User: The target is a response regulator receiver domain-containing protein from Roseobacteraceae.

Target sequence: MANDLAGRTVLLVEDEFLVRLDLSWLLEEHGATVVSAGDLAEGLGHADGAWDVALLDVRLPDGDVFPLAEKLAERSVPLVFHSGHARLERLQRRFPGATILAKPSRNEVLVRTLASQAV

Starting minibinder sequence: SREEEERELERQYRILQTQMRRQERLFDAAIEAGDPRAAAIARAKMNILAALMREVEEKLRELRQ

In silico complex, binder last:
């Protein structure tokens, strides 16, 4: 349980500062190295990094996450979308290999999902 | 609106409280395990959370008067 993400590098994109801080600390406590972004522009600045998995909020203050998700998918980075919407058919069609987690998710589910998807 | 601001600040405070409880559990576990590095990290995070919580408390106090 602890260290489920040991040795993994995670890109976290979440627009709310306190939620981003909370998630960063959670993932680090499970052994991850976390790089985070608070909006799409910042996330795009990290698109070329070496990521084992990305945890992506879908709606960001400067647009939907899709341009970043496309760049990450082109590099075969596993994607986990963290969304408050009940139906996400467009995401599934556009990113069929991606995992979708509903907001809110229990910390344990989020960590296990990221660990299972990380390459 | 003032009501919307208050609800948002209360939501933020709940997030901070939840994270504080987690760091308190991690601190206690580190003490029990005899792991002073882990205890120091949890304490440092608790100090950060306390400062953020005081900031939200002050904003709520100002909004409610």
């Amino acid at each position: 349980m602890a260290n489920d993400l040991a040795g993994r590098t995670v890109l976290l994109v979440e627009d709310e500062f306190l939620v981003r801080l909370d998630l960063s600390w959670l993932l680090e406590e499970h052994g991850a190295t976390v790089v985070s972004a608070g909006d799409l522009a910042e996330g795009l600045g990290h698109a070329d990094g070496a990521w084992d998995v990305a945890l992506l909020d879908v709606r960001l203050p400067d647009g939907d996450v899709f341009p970043l998700a496309e760049k990450l998918a082109e590099r075969s980075v596993p994607l986990v979308f963290h969304s408050g919407h009940a139906r996400l058919e467009r995401l599934q069609r556009r990113f069929p290999g991606a995992t979708i987690l509903a907001k809110p998710s229990r910390n344990e589910v989020l960590v296990r999902t990221l660990a299972s998807q990380a390459v | 609106s003032r009501e919307e601001e208050e609800r948002e600040l209360e939501r933020q405070y709940r997030i901070l409280q939840t994270q504080m409880r987690r760091q308190e559990r991690l601190f206690d576990a580190a003490i029990e395990a005899g792991d002073p590095r882990a205890a120091a990290i949890a304490r440092a995070k608790m100090n950060i959370l306390a400062a953020l919580m005081r900031e939200v408390e002050e904003k709520l106090r100002e909004l409610r008067q």

Model: Every structure and outcome here is a computed prediction, with no experimental measurement behind it.

User: What happens to predicted affinity when R to A at position 37 is introduced into the binder?

Model: Predicted affinity rises, and this variant becomes the running best. Position 37 lies in the binder's second helix, where neither arginine nor alanine keeps a steady contact with the target, so the contacts don't explain the gain.

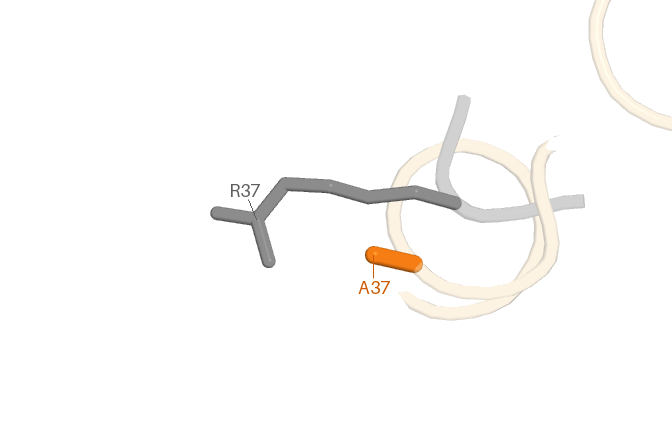
R to A at position 37, with no target residue near enough to draw; close-ups show the old side chain in gray, the new one in orange and target residues in blue. Dashes in these pictures mark polar contacts in a single prediction; the text counts only contacts that most of the models share.

User: Will K to M at position 45 let the binder engage the target more strongly?

Model: No, it is predicted to engage far less strongly, so K45 stays. This second-helix lysine rests against target W25 and forms a salt bridge with target E29. With methionine, the binder has no reliable placement on the target. Methionine has a similar shape but no charge, which suggests that the charge matters.

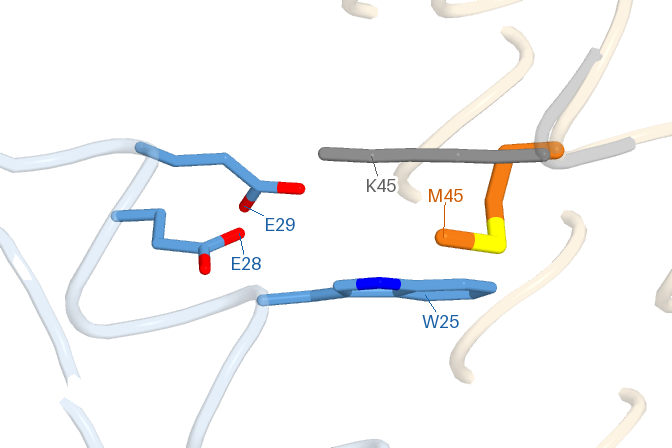
K to M at position 45, overlaid on the earlier design's pose, with target W25, E28 and E29.

User: Can I order R to Q at position 22 without worrying about losing binding?

Model: No, binding is expected to drop sharply. From the binder's first helix, R22 forms salt bridges with target D22 and E29, hydrogen-bonds to the backbone of D22 and lies against target L26. The glutamine variant gives no dependable bound structure, probably because a shorter, neutral side chain cannot span those acids. The binder keeps R22.

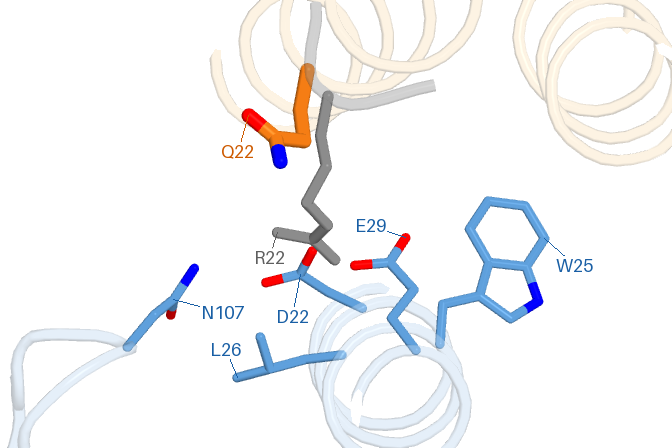
R to Q at position 22, with target D22, W25, L26, E29 and N107.

User: If we swap in R to N at position 11, does the binder hold onto the target any differently?

Model: Yes, it is predicted to lose much of its hold, so R11 stays. Its salt bridge from the first helix to target E16 disappears, and asparagine finds no lasting partner. Binder L52 gains a contact with target F17, and binder E8 no longer sits near the like-charged E16, but these changes apparently cannot make up for the bridge.

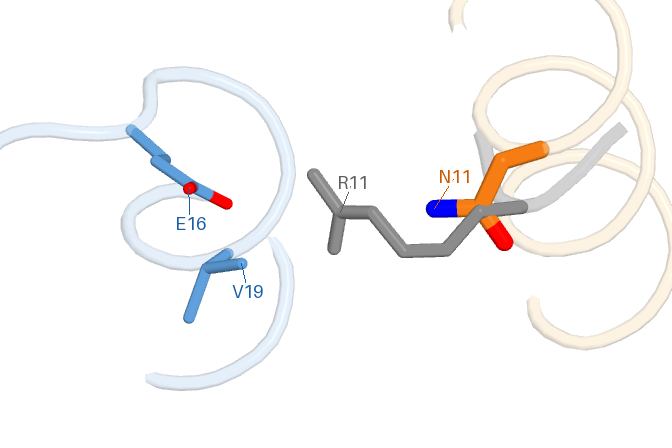
R to N at position 11, with target E16 and V19.

User: Say we engineer K to F at position 45 into the binder. Gain, loss, or no real change in binding?

Model: A large predicted loss, and the mutation is dropped. An aromatic ring could in principle stack on target W25, but no trustworthy binding arrangement emerges. Like methionine, phenylalanine cannot replace lysine's salt bridge to target E29, which may be their shared problem.

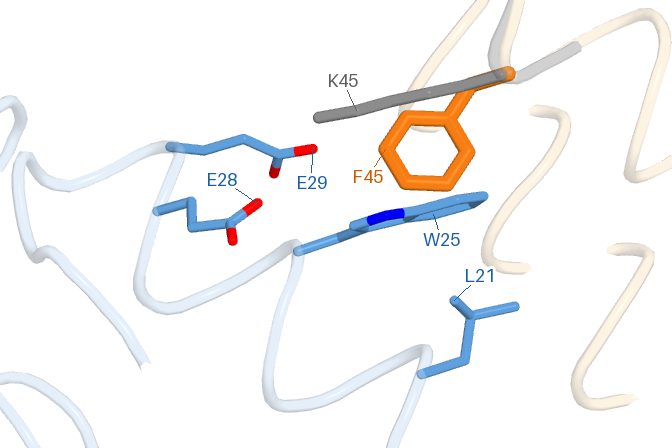
K to F at position 45, overlaid on the earlier design's pose, with target L21, W25, E28 and E29.

User: Should Q to W at position 19 be considered a downgrade from the running best?

Model: Yes, a severe predicted downgrade, so it is not kept. Binder Q19, in the first helix, lies against target W25. With tryptophan there, the binder's placement becomes uncertain. The large, rigid ring may be too much for the space beside W25.

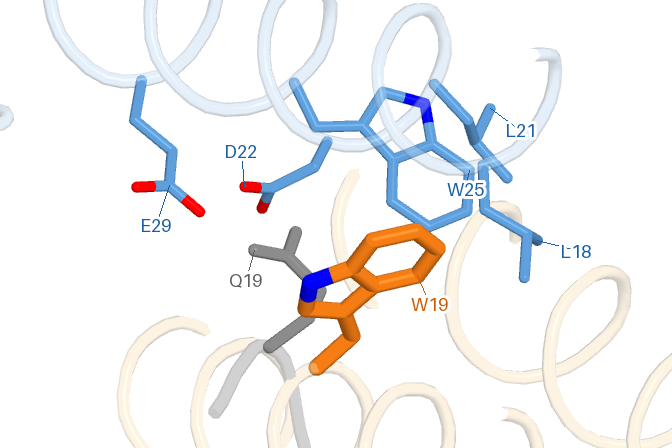
Q to W at position 19, with target L18, L21, D22, W25 and E29.

User: What happens to affinity with R to N at position 22?

Model: Computed affinity falls steeply, and R22 stays. No convincing complex is predicted once arginine's links to target D22, L26 and E29 are removed. Asparagine is neutral like glutamine and shorter still, so both results point to a need for reach and positive charge here.

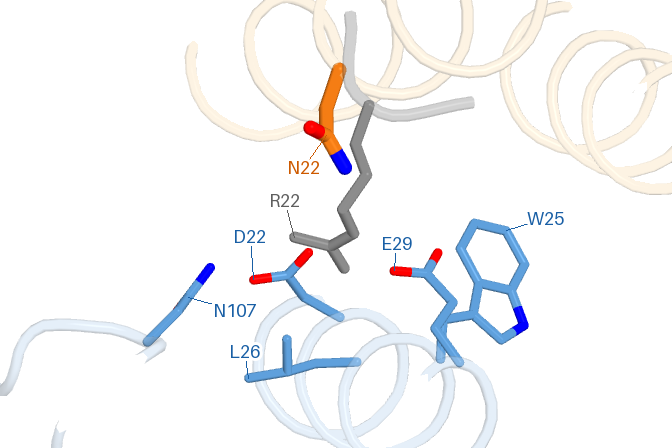
R to N at position 22, with target D22, W25, L26, E29 and N107.

User: Will Q to L at position 23 let the binder engage the target more strongly?

Model: No, modelled binding is far weaker, so Q23 remains. This first-helix glutamine hydrogen-bonds to target E29. Leucine leans on target W25 instead, and binder K45 also loses its salt bridge to E29. The new nonpolar contact seems a poor trade for the polar bonds around that acid.

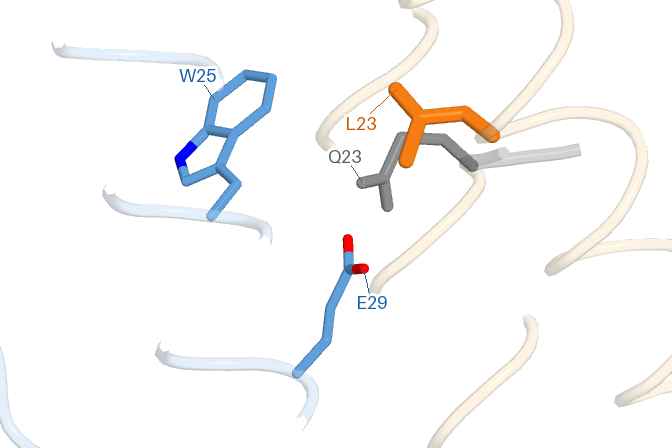
Q to L at position 23, with target W25 and E29.

User: Can I order I to L at position 15 without risking binding?

Model: Yes, binding is expected to improve, and L15 joins A37 in the running best. Isoleucine at this first-helix position only grazes target L18 and V19, whereas leucine settles against V19. The two are the same size, so moving the branch farther from the backbone probably gives a better fit to this hydrophobic patch.

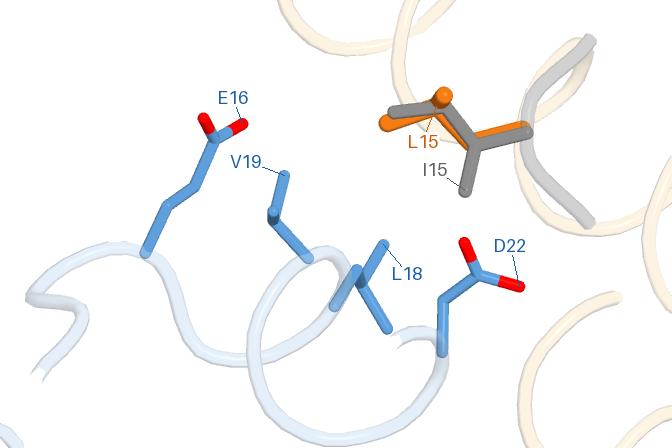
I to L at position 15, with target E16, L18, V19 and D22.

User: If we swap in Q to M at position 19, does the binder hold on any differently?

Model: Yes, it is predicted to hold on far better, and M19 is carried forward with L15 and A37. In the design it is made from, Q19 hydrogen-bonds to target D22 and touches target W25. Methionine gives up the hydrogen bond but nestles against target L21, D22 and W25. A flexible, nonpolar chain probably fills this space in a way that polar glutamine and bulky tryptophan cannot.

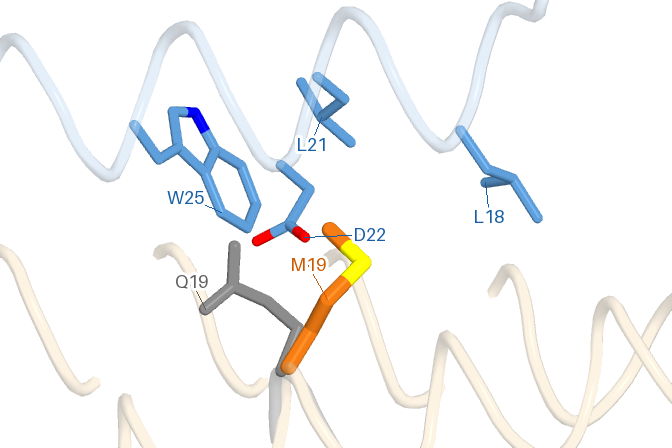
Q to M at position 19, with target L18, L21, D22 and W25.

User: Say we engineer K to M at position 45 into this new running best. Gain, loss, or no real change?

Model: A large predicted loss again, so K45 is retained. Lysine still contacts target W25 and pairs with target E29, and methionine again leaves the binding arrangement unresolved. The improved packing at binder positions 15 and 19 does not appear to make this charge dispensable.

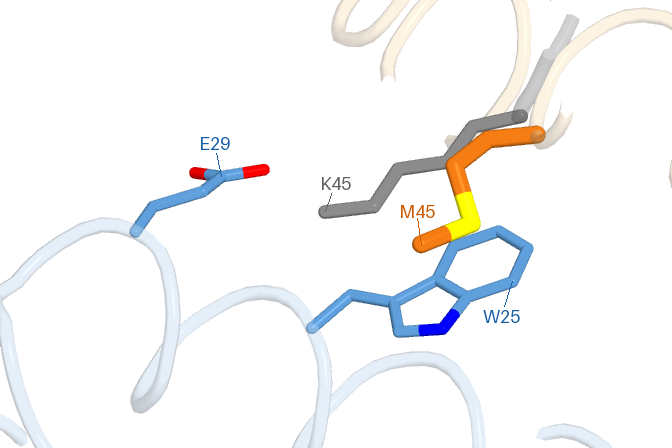
K to M at position 45, with target W25 and E29.

User: Does M to K at position 19 count as a downgrade from the running best?

Model: Yes, a major predicted downgrade, and M19 stays. Where methionine fits against target L21, D22 and W25, lysine yields no reliable docked structure. Although D22 offers an opposite charge, burying a charged group beside L21 and W25 probably costs more than pairing could repay.

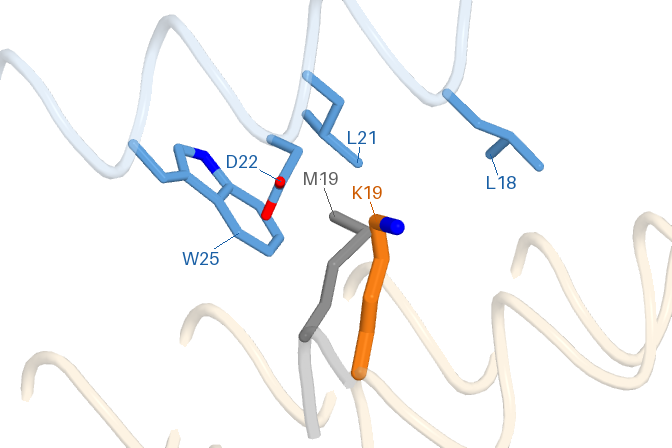
M to K at position 19, with target L18, L21, D22 and W25.

User: What happens to affinity when L to Y at position 16 is introduced?

Model: Predicted affinity falls, so the binder keeps L16. Both side chains reach from the first helix to target L18, and the contacts alone don't account for the decline. Tyrosine's larger, more polar ring may suit that hydrophobic surface less well.

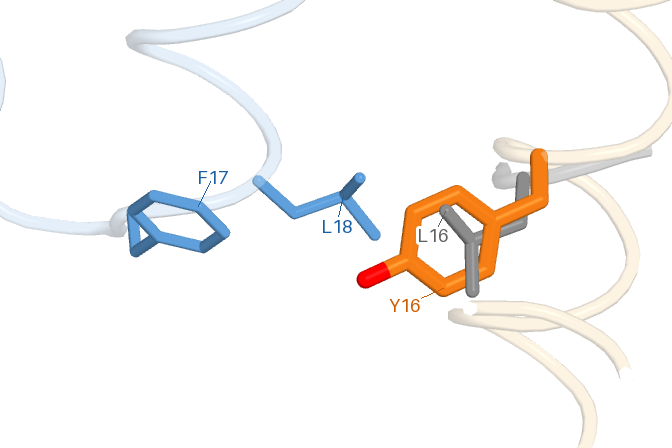
L to Y at position 16, with target F17 and L18.

User: Will K to V at position 45 make the binder engage more strongly?

Model: No, it is predicted to engage far less strongly, and valine is set aside. Lysine's contacts with target W25 and E29 give way to an uncertain placement of the binder. Flexible, aromatic and small branched nonpolar residues all fare badly here, strengthening the inference that the salt bridge is needed.

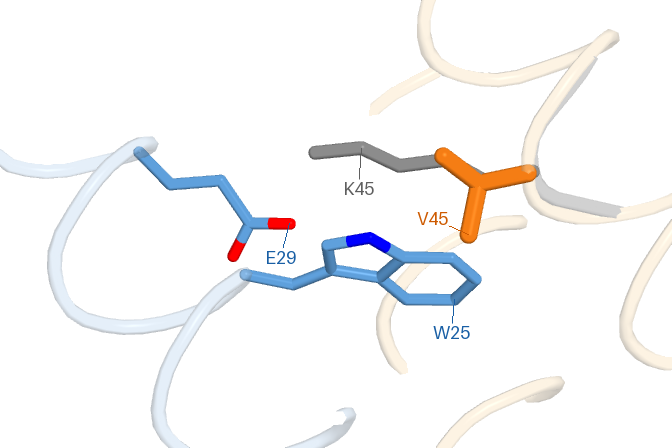
K to V at position 45, overlaid on the earlier design's pose, with target W25 and E29.

User: Can I order L to F at position 52 without worrying about losing binding?

Model: Yes, binding is expected to hold steady. Binder L52, in the second helix, only brushes target L18 and L21, while phenylalanine rests on target F17. That new contact brings no clear benefit, so the running best keeps leucine.

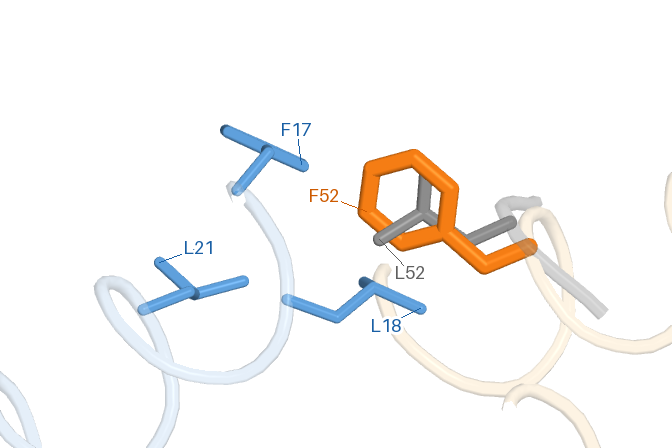
L to F at position 52, with target F17, L18 and L21.

User: With L to M at position 15 swapped in, does the binder hold onto the target any differently?

Model: Not really; the predicted hold is about the same, and L15 stays. In the running best, leucine now lies against both target L18 and V19, and methionine does likewise. Neither branches right next to the backbone as isoleucine does, which may be why both fit.

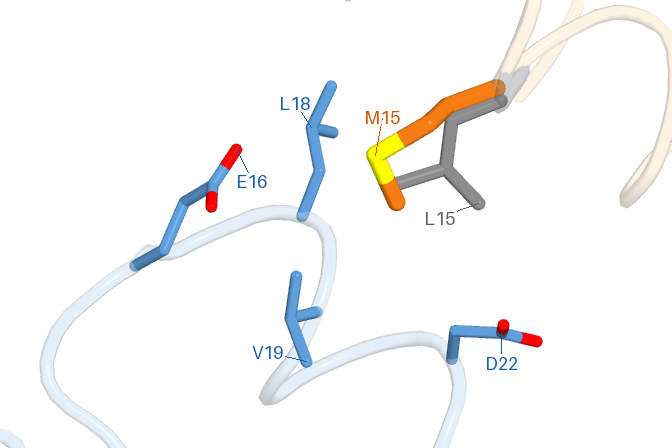
L to M at position 15, with target E16, L18, V19 and D22.

User: Say we engineer L to I at position 49. Gain, loss, or no real change?

Model: No real change in predicted binding, so L49 remains. Either side chain meets target W25 from the second helix. This contact seems less sensitive to branching than the one at binder position 15.

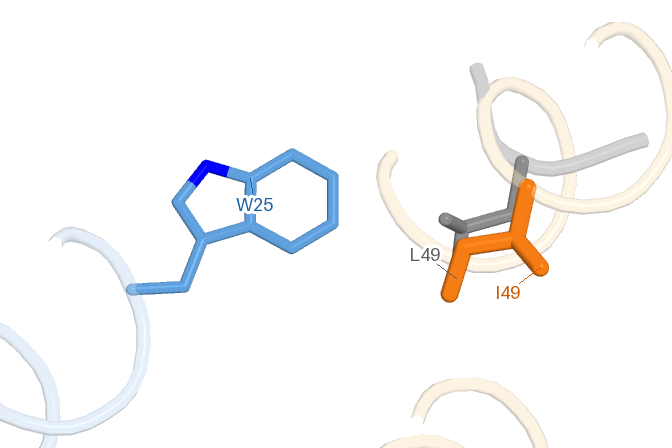
L to I at position 49, with target W25.

User: Should we regard I to T at position 48 as a downgrade from the running best?

Model: No, it is predicted to be essentially a lateral move, and I48 stays. Threonine preserves isoleucine's contact from the second helix to target W25. Both branch next to the backbone, and that shape may be enough even in a smaller, more polar residue.

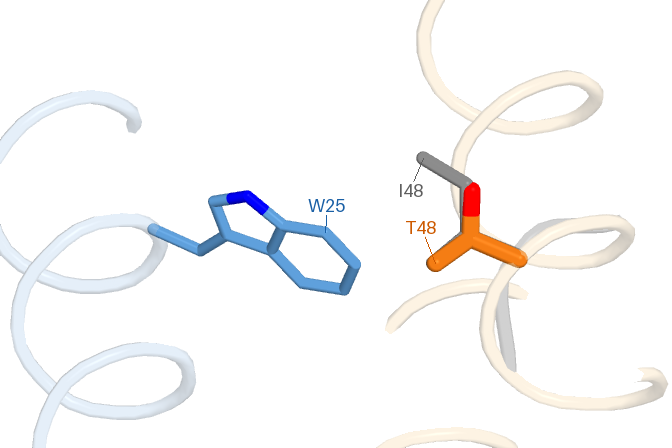
I to T at position 48, with target W25.

User: Which design is best overall?

Model: It is the one combining I to L at position 15, Q to M at position 19 and R to A at position 37. It is predicted to bind far better than the starting design, and its interface is modelled with confidence.

Final sequence: SREEEERELERQYRLLQTMMRRQERLFDAAIEAGDPAAAAIARAKMNILAALMREVEEKLRELRQ

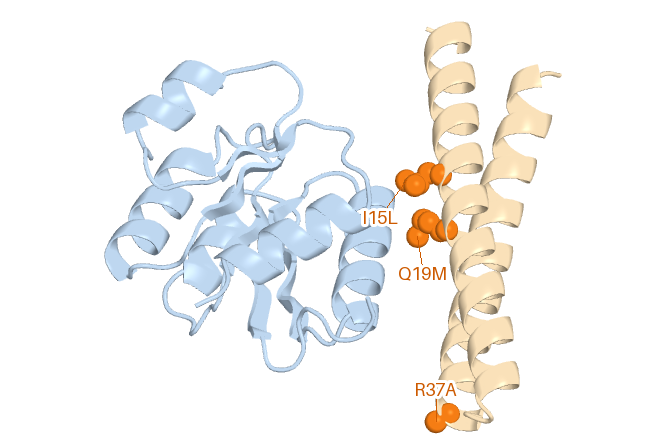
The whole final complex, with the target in pale blue, the binder in pale orange and the side chains that differ from the start as orange spheres.

User: What does this target want from a binder?

Model: The predictions favor well-fitted hydrophobic side chains flanked by partners for the target's acids. On the polar side, they favor binder R11 facing target E16, binder R22 spanning target D22 and E29, and binder Q23 and K45 both bonding to E29.

Between those, they favor a flexible, nonpolar methionine at binder position 19 against target L21, D22 and W25. Leucine or methionine at position 15 covers target L18 and V19, and leucine at position 16 also meets L18. Binder positions 48 and 49, against target W25, are more forgiving, accepting threonine and isoleucine respectively, and position 52 takes leucine or phenylalanine. Alanine is favored over arginine at position 37 for reasons the contacts don't reveal.

The predictions argue against making binder positions 11, 22 or 45 neutral, trading the hydrogen bond at 23 for leucine, placing tryptophan or lysine at 19, or putting tyrosine at 16.